The target is an XRE family transcriptional regulator from Eubacteriales, possibly a single domain of the full protein. The binding site is a largely helical surface rich in arginine and lysine, and the binder is a nanobody.

Target sequence: MDANYREIGRRIARRRKQLGLKQSEVEELADIGYKYLSNIERGISIPSIEVILRLSAALDTTPDEFLVGTAHTENEDWKQVAQLLSTLSPAQLKLARSLLVWLSEQELA

Starting nanobody: QVQLQESGGGLVQPGGSLRLSCAASGSVSSISLMGWYRQPPGKQREWVATIWDDGDTDYADSVKGRFAISRDNAKNTVYLQMNDLKPEDTAVYYCNADTPDDESWGQGTQVTVSS

Modelled complex:
């Protein structure tokens, strides 16, 4: 499974820029090598899980900020629907579940 | 080495517009992204906008819809079009460029929004 490493890198860069940090400062905080963050932010280097954890700690956030929605799947249409569901209140989710059950019972082309 | 020179700052009334320019020189062939930061009076420097080498852009929430970043690759110049300016946009605006080996900052250009 290929992840969208360009998007992951962009999110890391966005968080760093929001905090006003230089790449070298983040590399020091995360204890990672010279120039490595630049390559990660551009999607050239693939960060390990450990590096992601170090970066999330250094940038005062959690790994999900960098990773959510970046995994490639064969069919991504359901992800757009899932995103809509995540914005709903508990009452709205209960109704949406009933609607989805009804929909799953229909024979569509 | 990449050297950055900002220009276009000045005094403008609320609701007005300014366009900042950042011209890059030196080892410019390796620049992969450029952006703008600002430092309001008495506050820490904050991120404003970024443009990547594929033309993708990103903005701080406080400027979305009012500011537009663009890049002229032939001139190695990045622009920040600032519209509907407000007093809270008053700051020194800094240009930034990233390369594989280095990152560069300009010396800043003052933008003042006051009646």
């Amino acid at each position: 499974m290929d992840a969208n490493y360009r998007e992951i890198g962009r999110r890391i860069a966005r968080r760093r820029k929001q905090l006003g940090l230089k790449q070298s400062e983040v590399e020091e905080l995360a204890d990672i090598g010279y120039k490595y963050l630049s390559n990660i932010e551009r999607g050239i280097s693939i960060p390990s899980i450990e590096v992601i954890l170090r970066l999330s700690a250094a940038l005062d956030t959690t790994p999900d900020e960098f990773l959510v929605g970046t995994a490639h799947t064969e069919n991504e249409d359901w992800k757009q629907v899932a995103q809509l569901l995540s914005t709903l209140s508990p009452a709205q989710l209960k109704l949406a579940r009933s609607l989805l059950v009804w929909l799953s019972e229909q024979e569509l082309a | 080495q990449v050297q950055l020179q900002e220009s276009g700052g000045g005094l403008v009334q609320p609701g007005g517009s300014l366009r900042l320019s950042c011209a890059a020189s030196g080892s410019v062939s390796s620049i992969s992204l450029m952006g703008w930061y600002r430092q309001p009076p008495g506050k820490q420097r904050e991120w404003v906008a970024t443009i990547w080498d594929d033309g993708d852009t990103d903005y701080a929430d406080s400027v979305k819809g009012r500011f537009a970043i663009s890049r002229d690759n032939a001139k190695n110049t990045v622009y920040l079009q600032m519209n509907d300016l407000k007093p809270e946009d008053t700051a020194v605006y800094y240009c930034n460029a990233d390369t594989p080996d280095d990152e560069s900052w300009g010396q800043g250009t003052q933008v003042t929004v006051s009646s």

Residues are numbered sequentially along each chain, not by an antibody scheme. Every structure and binding effect here is computed from modelled interfaces rather than measured. Each variant alters the baseline, the best nanobody so far, and is compared with it.

## Variant 1

What does p.Asp101Ser do in CDR3? It is predicted to be neutral, so the baseline stays. Asp101 forms a salt bridge with target Lys35, whereas the uncharged serine only grazes target Tyr34 and Lys35. That charge pair seems to contribute little.

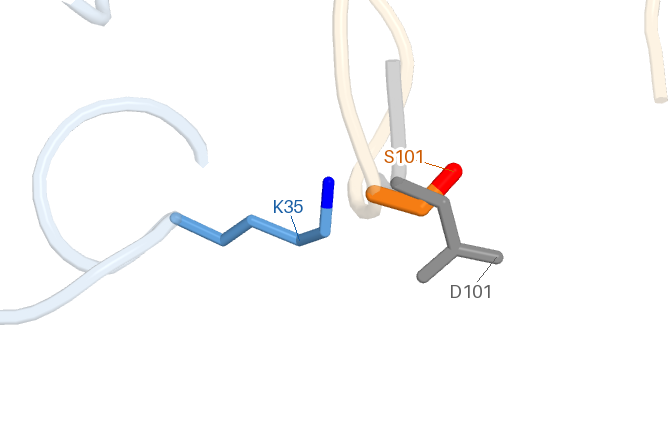
The p.Asp101Ser substitution and target Lys35, with the old side chain gray, the new one orange and target residues blue. In every panel, a dashed line is a polar contact in that particular model; the text counts only contacts that most of the models share.

## Variant 2

How does p.Tyr59Thr in CDR2 fare together with p.Asp101Gln in CDR3? Predicted affinity is essentially unchanged, and neither is kept. In the baseline, Tyr59 brushes target Arg14 and Asp101 pairs with target Lys35. The variant cannot be placed reliably on the target, so its contacts offer no explanation.

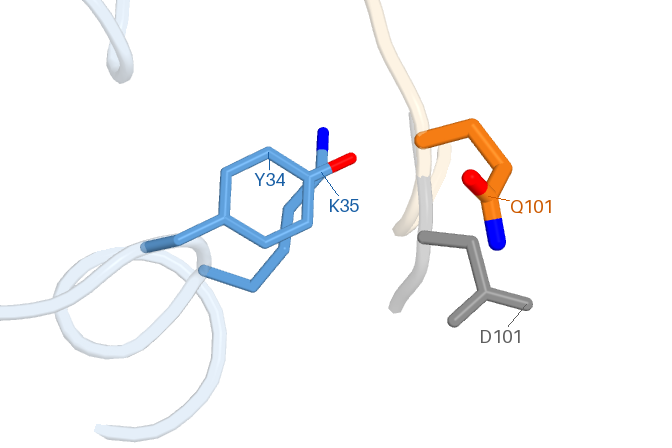
The p.Asp101Gln substitution with target Tyr34 and Lys35.

## Variant 3

What follows from p.Leu33Asn in CDR1? Predicted affinity increases, and this becomes the baseline. Leucine merely rests against target Lys17, while asparagine hydrogen-bonds to it, plausibly a better match for a charged amine. Elsewhere, binder Asp53 gains a salt bridge to target Arg10, Asp54 loses one to target Arg6, and Pro100 gains a backbone hydrogen bond to target Ser38.

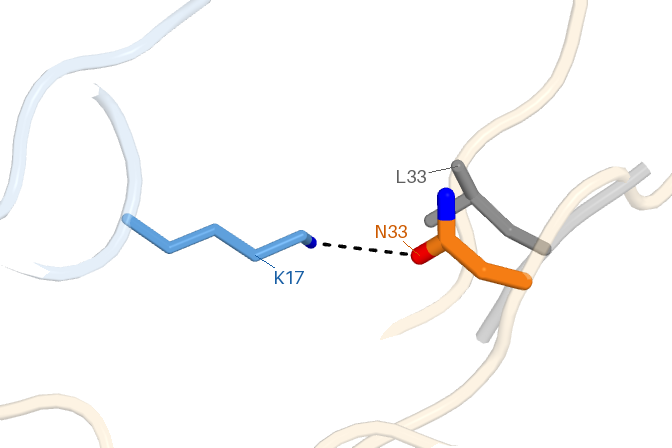
The p.Leu33Asn substitution with target Lys17.

## Variant 4

Does p.Ser32Val in CDR1 change anything? Predicted binding is about the same, and serine stays. Both side chains lie against target Arg42, so a more hydrophobic residue apparently adds nothing here.

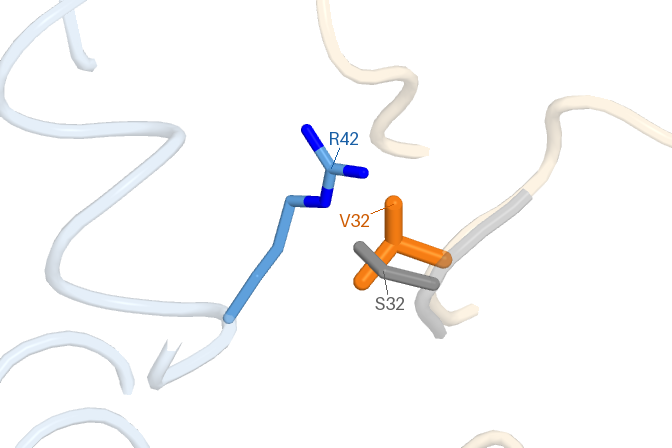
The p.Ser32Val substitution with target Arg42.

## Variant 5

What is the effect of p.Glu103Gln in CDR3? It performs on a par with the baseline in silico and is not adopted. Glutamine keeps the contact with target Lys22 but gives up glutamate's salt bridge to target Arg16 and hydrogen bond to the target Gln23 backbone. Binder Pro100 also loses its bond to target Ser38. The charge at 103 appears dispensable.

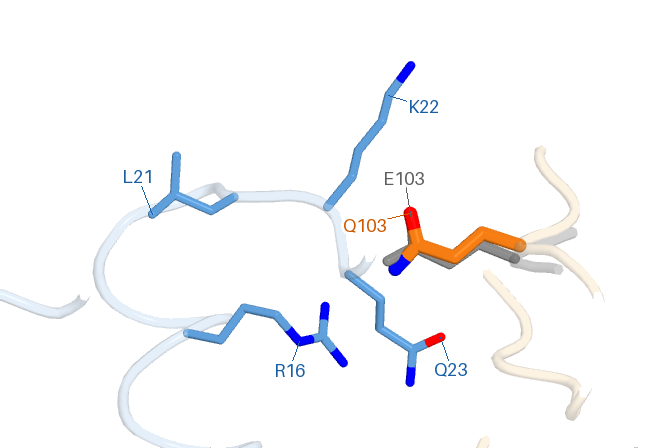
The p.Glu103Gln substitution with target Arg16, Leu21, Lys22 and Gln23.

## Variant 6

How do p.Pro100Gly and p.Asp101Tyr act together in CDR3? The pair is predicted to be neutral and is set aside. Glycine retains the backbone hydrogen bond to target Ser38 but loses proline's contact with target Arg42. Tyrosine touches target Lys35 without aspartate's salt bridge. This stretch of the loop seems tolerant.

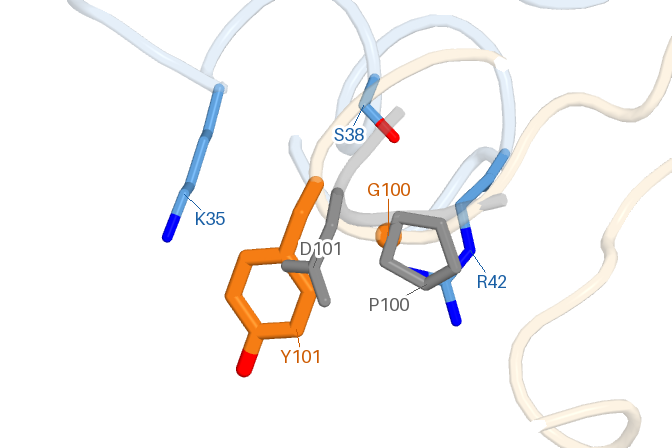
The p.Pro100Gly and p.Asp101Tyr substitutions with target Lys35, Ser38 and Arg42.

## Variant 7

What happens with p.Trp52Phe and p.Asp53Asn in CDR2? Predicted binding is weaker, so both original residues remain. The smaller ring still meets target Arg10 and Ala13 but no longer reaches Lys17. Aspartate's salt bridges to target Arg6 and Arg10 disappear, and asparagine finds no lasting partner. Binder Pro100 also loses contact with target Ser38 and Arg42. Either substitution, or both, could be responsible.

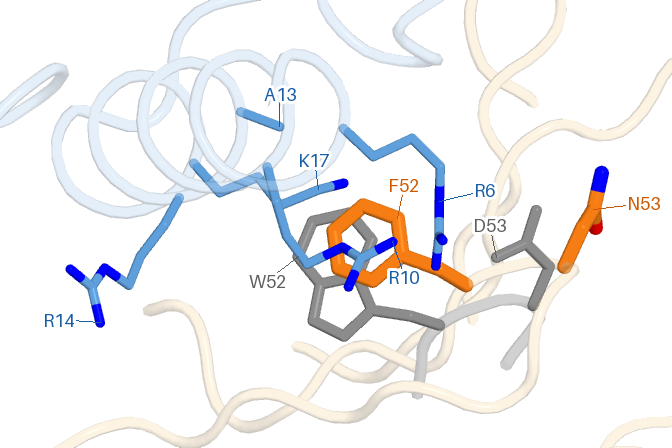
The p.Trp52Phe and p.Asp53Asn substitutions with target Arg6, Arg10, Ala13, Arg14 and Lys17.

## Variant 8

How does p.Asp56Gln in CDR2 compare? Predicted affinity holds level, leaving the baseline in place. Glutamine replaces the salt bridge to target Arg10 with a hydrogen bond and packing, while binder Asp53 loses its own bridge to that arginine. Position 56 apparently needs no negative charge.

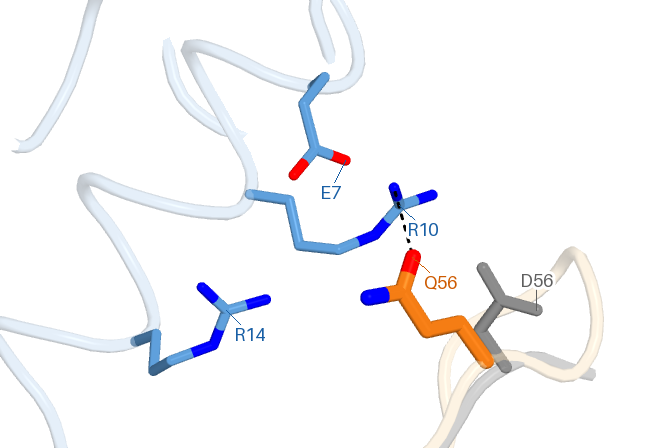
The p.Asp56Gln substitution with target Glu7, Arg10 and Arg14.

## Variant 9

What comes of p.Asp98Glu with p.Pro100His in CDR3? The variant outperforms the baseline in silico, and both substitutions are carried forward. Like aspartate, the longer Glu98 bridges to target Arg16 and Lys17 while sitting near the similarly charged target Glu41. Histidine keeps proline's contact with target Arg42, adds target Lys35, and hydrogen-bonds to target Ser38, previously held through the backbone.

The nanobody also settles differently. Its Trp47 gains contact with target Arg14 and its Asp54 bridges to target Arg6, while Asp53 loses its bridges to target Arg6 and Arg10, and Glu103 its bridge to target Arg16. The gain cannot be assigned to either substitution alone.

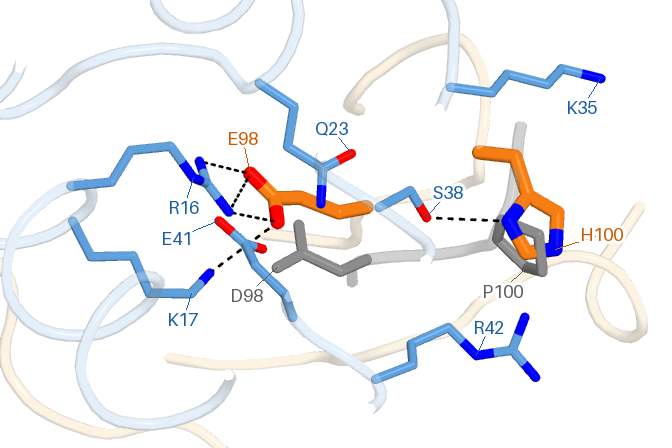
The p.Asp98Glu and p.Pro100His substitutions with target Arg16, Lys17, Gln23, Lys35, Ser38, Glu41 and Arg42.

## Variant 10

What does p.Asp58Glu do in CDR2? It is predicted to be deleterious, and aspartate is retained. Asp58 forms a salt bridge with target Arg14, whereas glutamate leans against target Arg10 instead. The charge is the same, so side-chain length probably determines whether the pair forms.

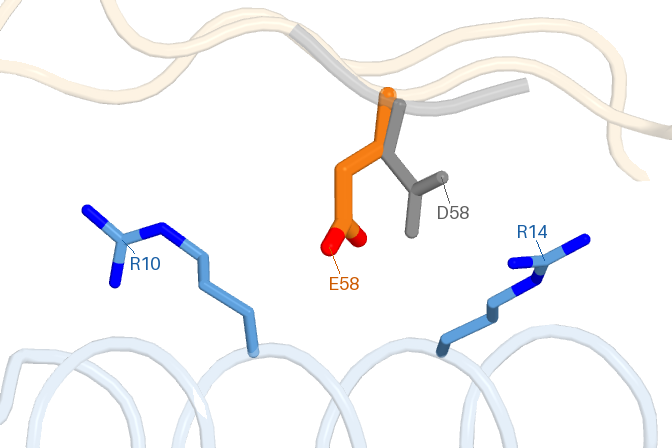
The p.Asp58Glu substitution with target Arg10 and Arg14.

## Variant 11

How does p.Glu98Asn in CDR3 fare? Predicted affinity decreases sharply, so Glu98 stays. Salt bridges to target Arg16 and Lys17 give way to a hydrogen bond to Lys17. The nanobody repositions, with its Trp47 leaving target Arg14 among other changes. Relieving the repulsion from target Glu41 apparently cannot make up for losing the bridges.

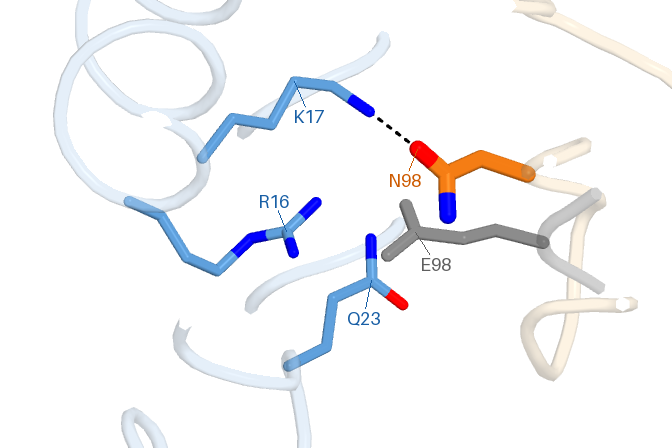
The p.Glu98Asn substitution with target Arg16, Lys17 and Gln23.

## Variant 12

What results from the CDR1 reversion p.Asn33Leu? Predicted binding is much weaker, and Asn33 is kept. The hydrogen bond to target Lys17 reverts to simple packing, with no other contact changes noted. Together with variant 3, this suggests that the polar contact itself matters.

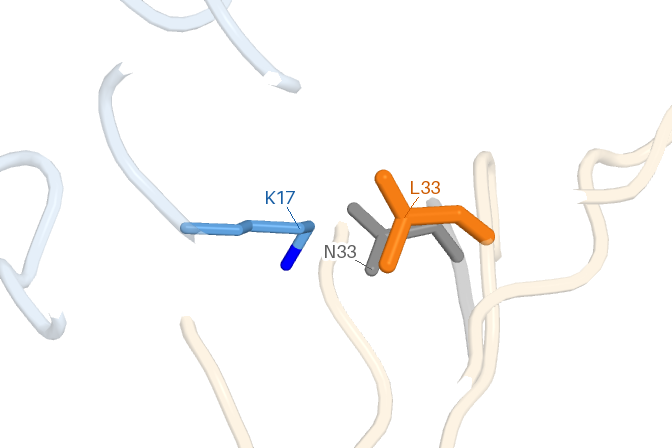
The p.Asn33Leu substitution with target Lys17.

## Variant 13

What about p.Glu103Ile in CDR3? It underperforms in silico and is dropped. Both residues lie against target Lys22, so the contacts do not explain the decline. Since glutamine was tolerated earlier, the cost may come from losing polarity or changing shape.

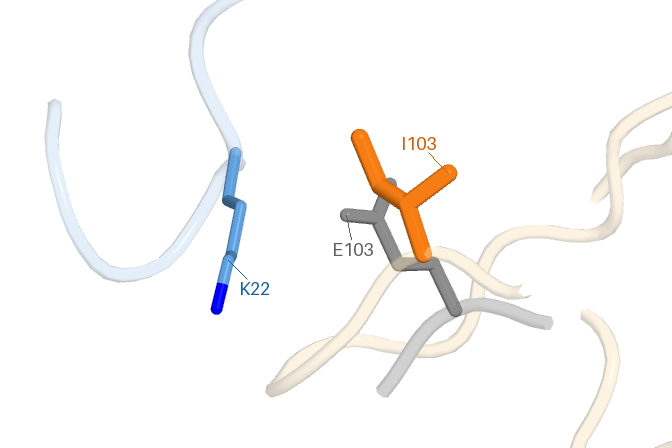
The p.Glu103Ile substitution with target Lys22.

## Variant 14

Does p.Asp56Glu in CDR2 make a difference? The predicted effect is neutral, and the baseline stands. Glutamate touches target Arg10 without keeping aspartate's salt bridge. Binder Asp53 gains a bridge to target Arg6 and His100 a backbone hydrogen bond to target Ser38, while Thr50 leaves target Lys17 and Asp101 loses a hydrogen bond to target Tyr34. These changes may roughly cancel.

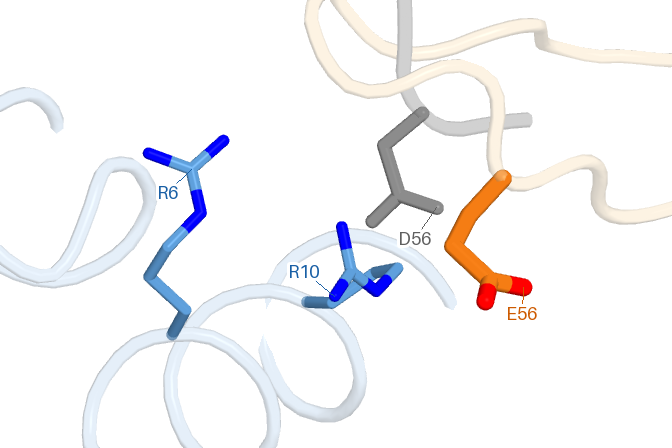
The p.Asp56Glu substitution with target Arg6 and Arg10.

## Variant 15

How does p.Asp56Val in CDR2 perform? It is predicted to be beneficial and joins the baseline. Valine trades the salt bridge to target Arg10 for packing against it. Target Arg14 gains a backbone hydrogen bond from binder Tyr59 and a salt bridge from framework Asp61. As in variant 14, binder Asp53 gains target Arg6, and the Thr50 and Asp101 contacts lost there go again.

Glutamine and glutamate also touched Arg10 without a predicted gain, so valine's compact, nonpolar shape or the new Arg14 contacts may explain the difference.

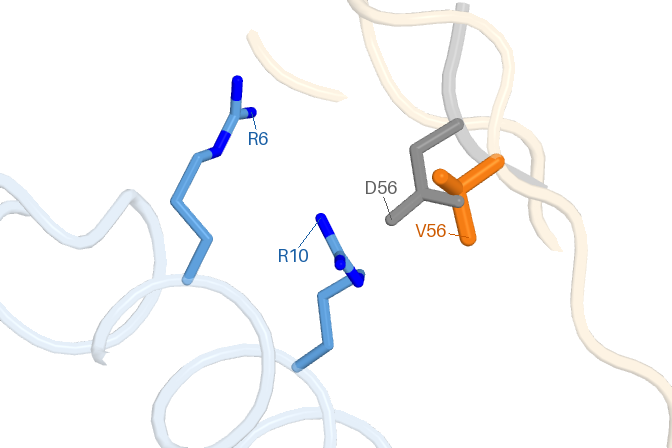
The p.Asp56Val substitution with target Arg6 and Arg10.

## Variant 16

What does p.Asp101Tyr do alone in CDR3? Predicted affinity scarcely moves, and aspartate remains. Tyrosine rests against target Lys35 in place of the salt bridge, again suggesting that this charge pair is optional.

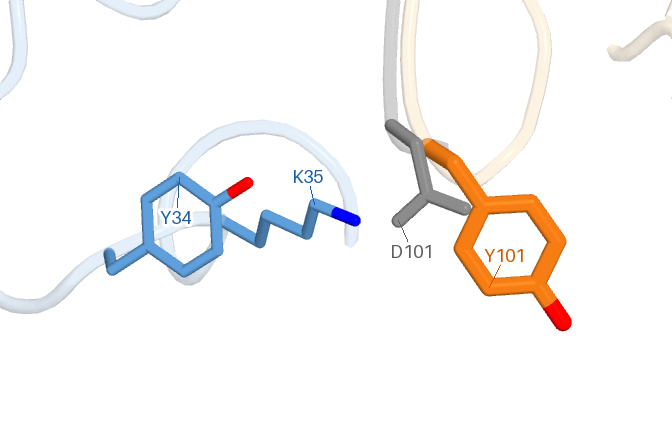
The p.Asp101Tyr substitution with target Tyr34 and Lys35.

## Variant 17

What follows from p.His100Thr in CDR3? It matches the baseline in silico, so histidine stays. In this baseline, His100 lies against target Arg42 and hydrogen-bonds to it, whereas threonine only skims target Lys35, Ser38 and Arg42. Histidine thus seems unnecessary, hinting that Glu98 mattered more in variant 9, though p.Asp98Glu is never tested alone.

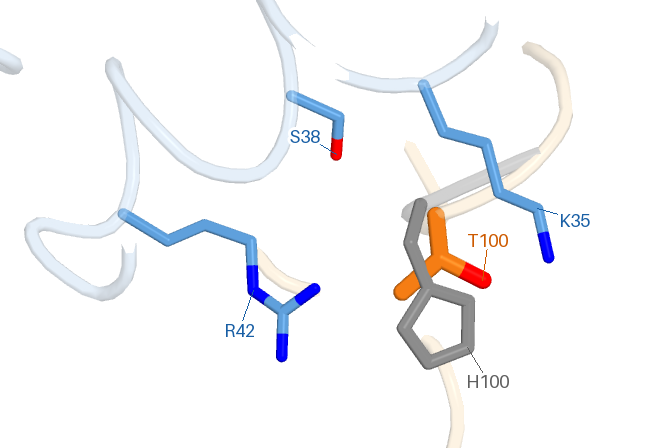
The p.His100Thr substitution with target Lys35, Ser38 and Arg42.

## Variant 18

How does p.Glu103Leu in CDR3 compare? Predicted binding is far weaker, and glutamate is retained. Leucine abandons target Lys22 for Lys17 and Gly20, and the nanobody moves. Binder Tyr37 gains contact with target Lys17, but Ser32, Trp52 and Tyr59 lose theirs with target Arg42, Ala13 and Arg14, respectively. As with isoleucine, a hydrophobic side chain seems ill-suited here.

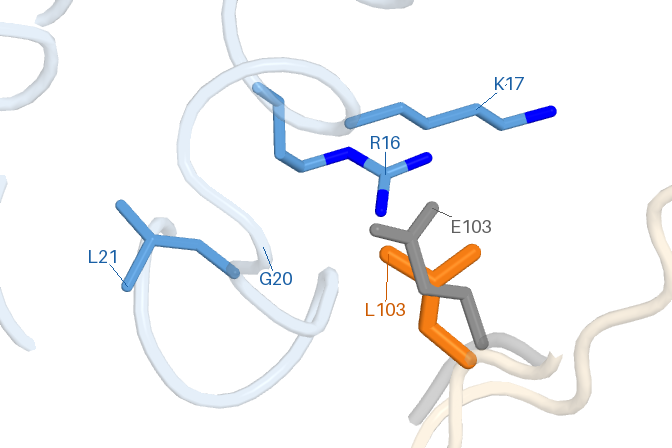
The p.Glu103Leu substitution with target Arg16, Lys17, Gly20 and Leu21, with the old binder superimposed on the new pose.

## The final design

The best design overall is variant 15, carrying p.Leu33Asn, p.Asp56Val, p.Asp98Glu and p.Pro100His. It far outperforms the starting nanobody in silico, although its modelled interface is only moderately confident.

Final nanobody: QVQLQESGGGLVQPGGSLRLSCAASGSVSSISNMGWYRQPPGKQREWVATIWDDGVTDYADSVKGRFAISRDNAKNTVYLQMNDLKPEDTAVYYCNAETHDDESWGQGTQVTVSS

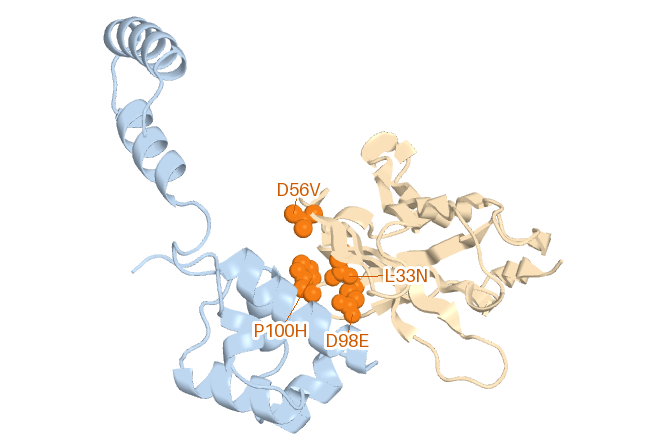
The whole final complex, with the target pale blue, the binder pale orange and side chains that differ from the start as orange spheres.

## What the target wants

The predictions favor precisely placed acidic and polar groups against this basic surface. The clearest preferences are binder Asn33 hydrogen-bonding to target Lys17, an acid at 98 bridging target Arg16 and Lys17, and the short Asp58 pairing with target Arg14.

In CDR2, they favor valine at 56 against target Arg10. Trp52, lying over target Arg10 and Ala13, and Asp53, facing target Arg6, are best kept, though they are only tested together. Binder Trp47 and Asp54 also contact the site, but neither is varied.

Not every modelled salt bridge is needed. Binder position 101 accepts uncharged residues, 32 and 100 tolerate the replacements tried, and 103 accepts either glutamate or glutamine. The predictions disfavor leucine at 33, glutamate at 58, asparagine at 98, leucine or isoleucine at 103, and Phe52 combined with Asn53.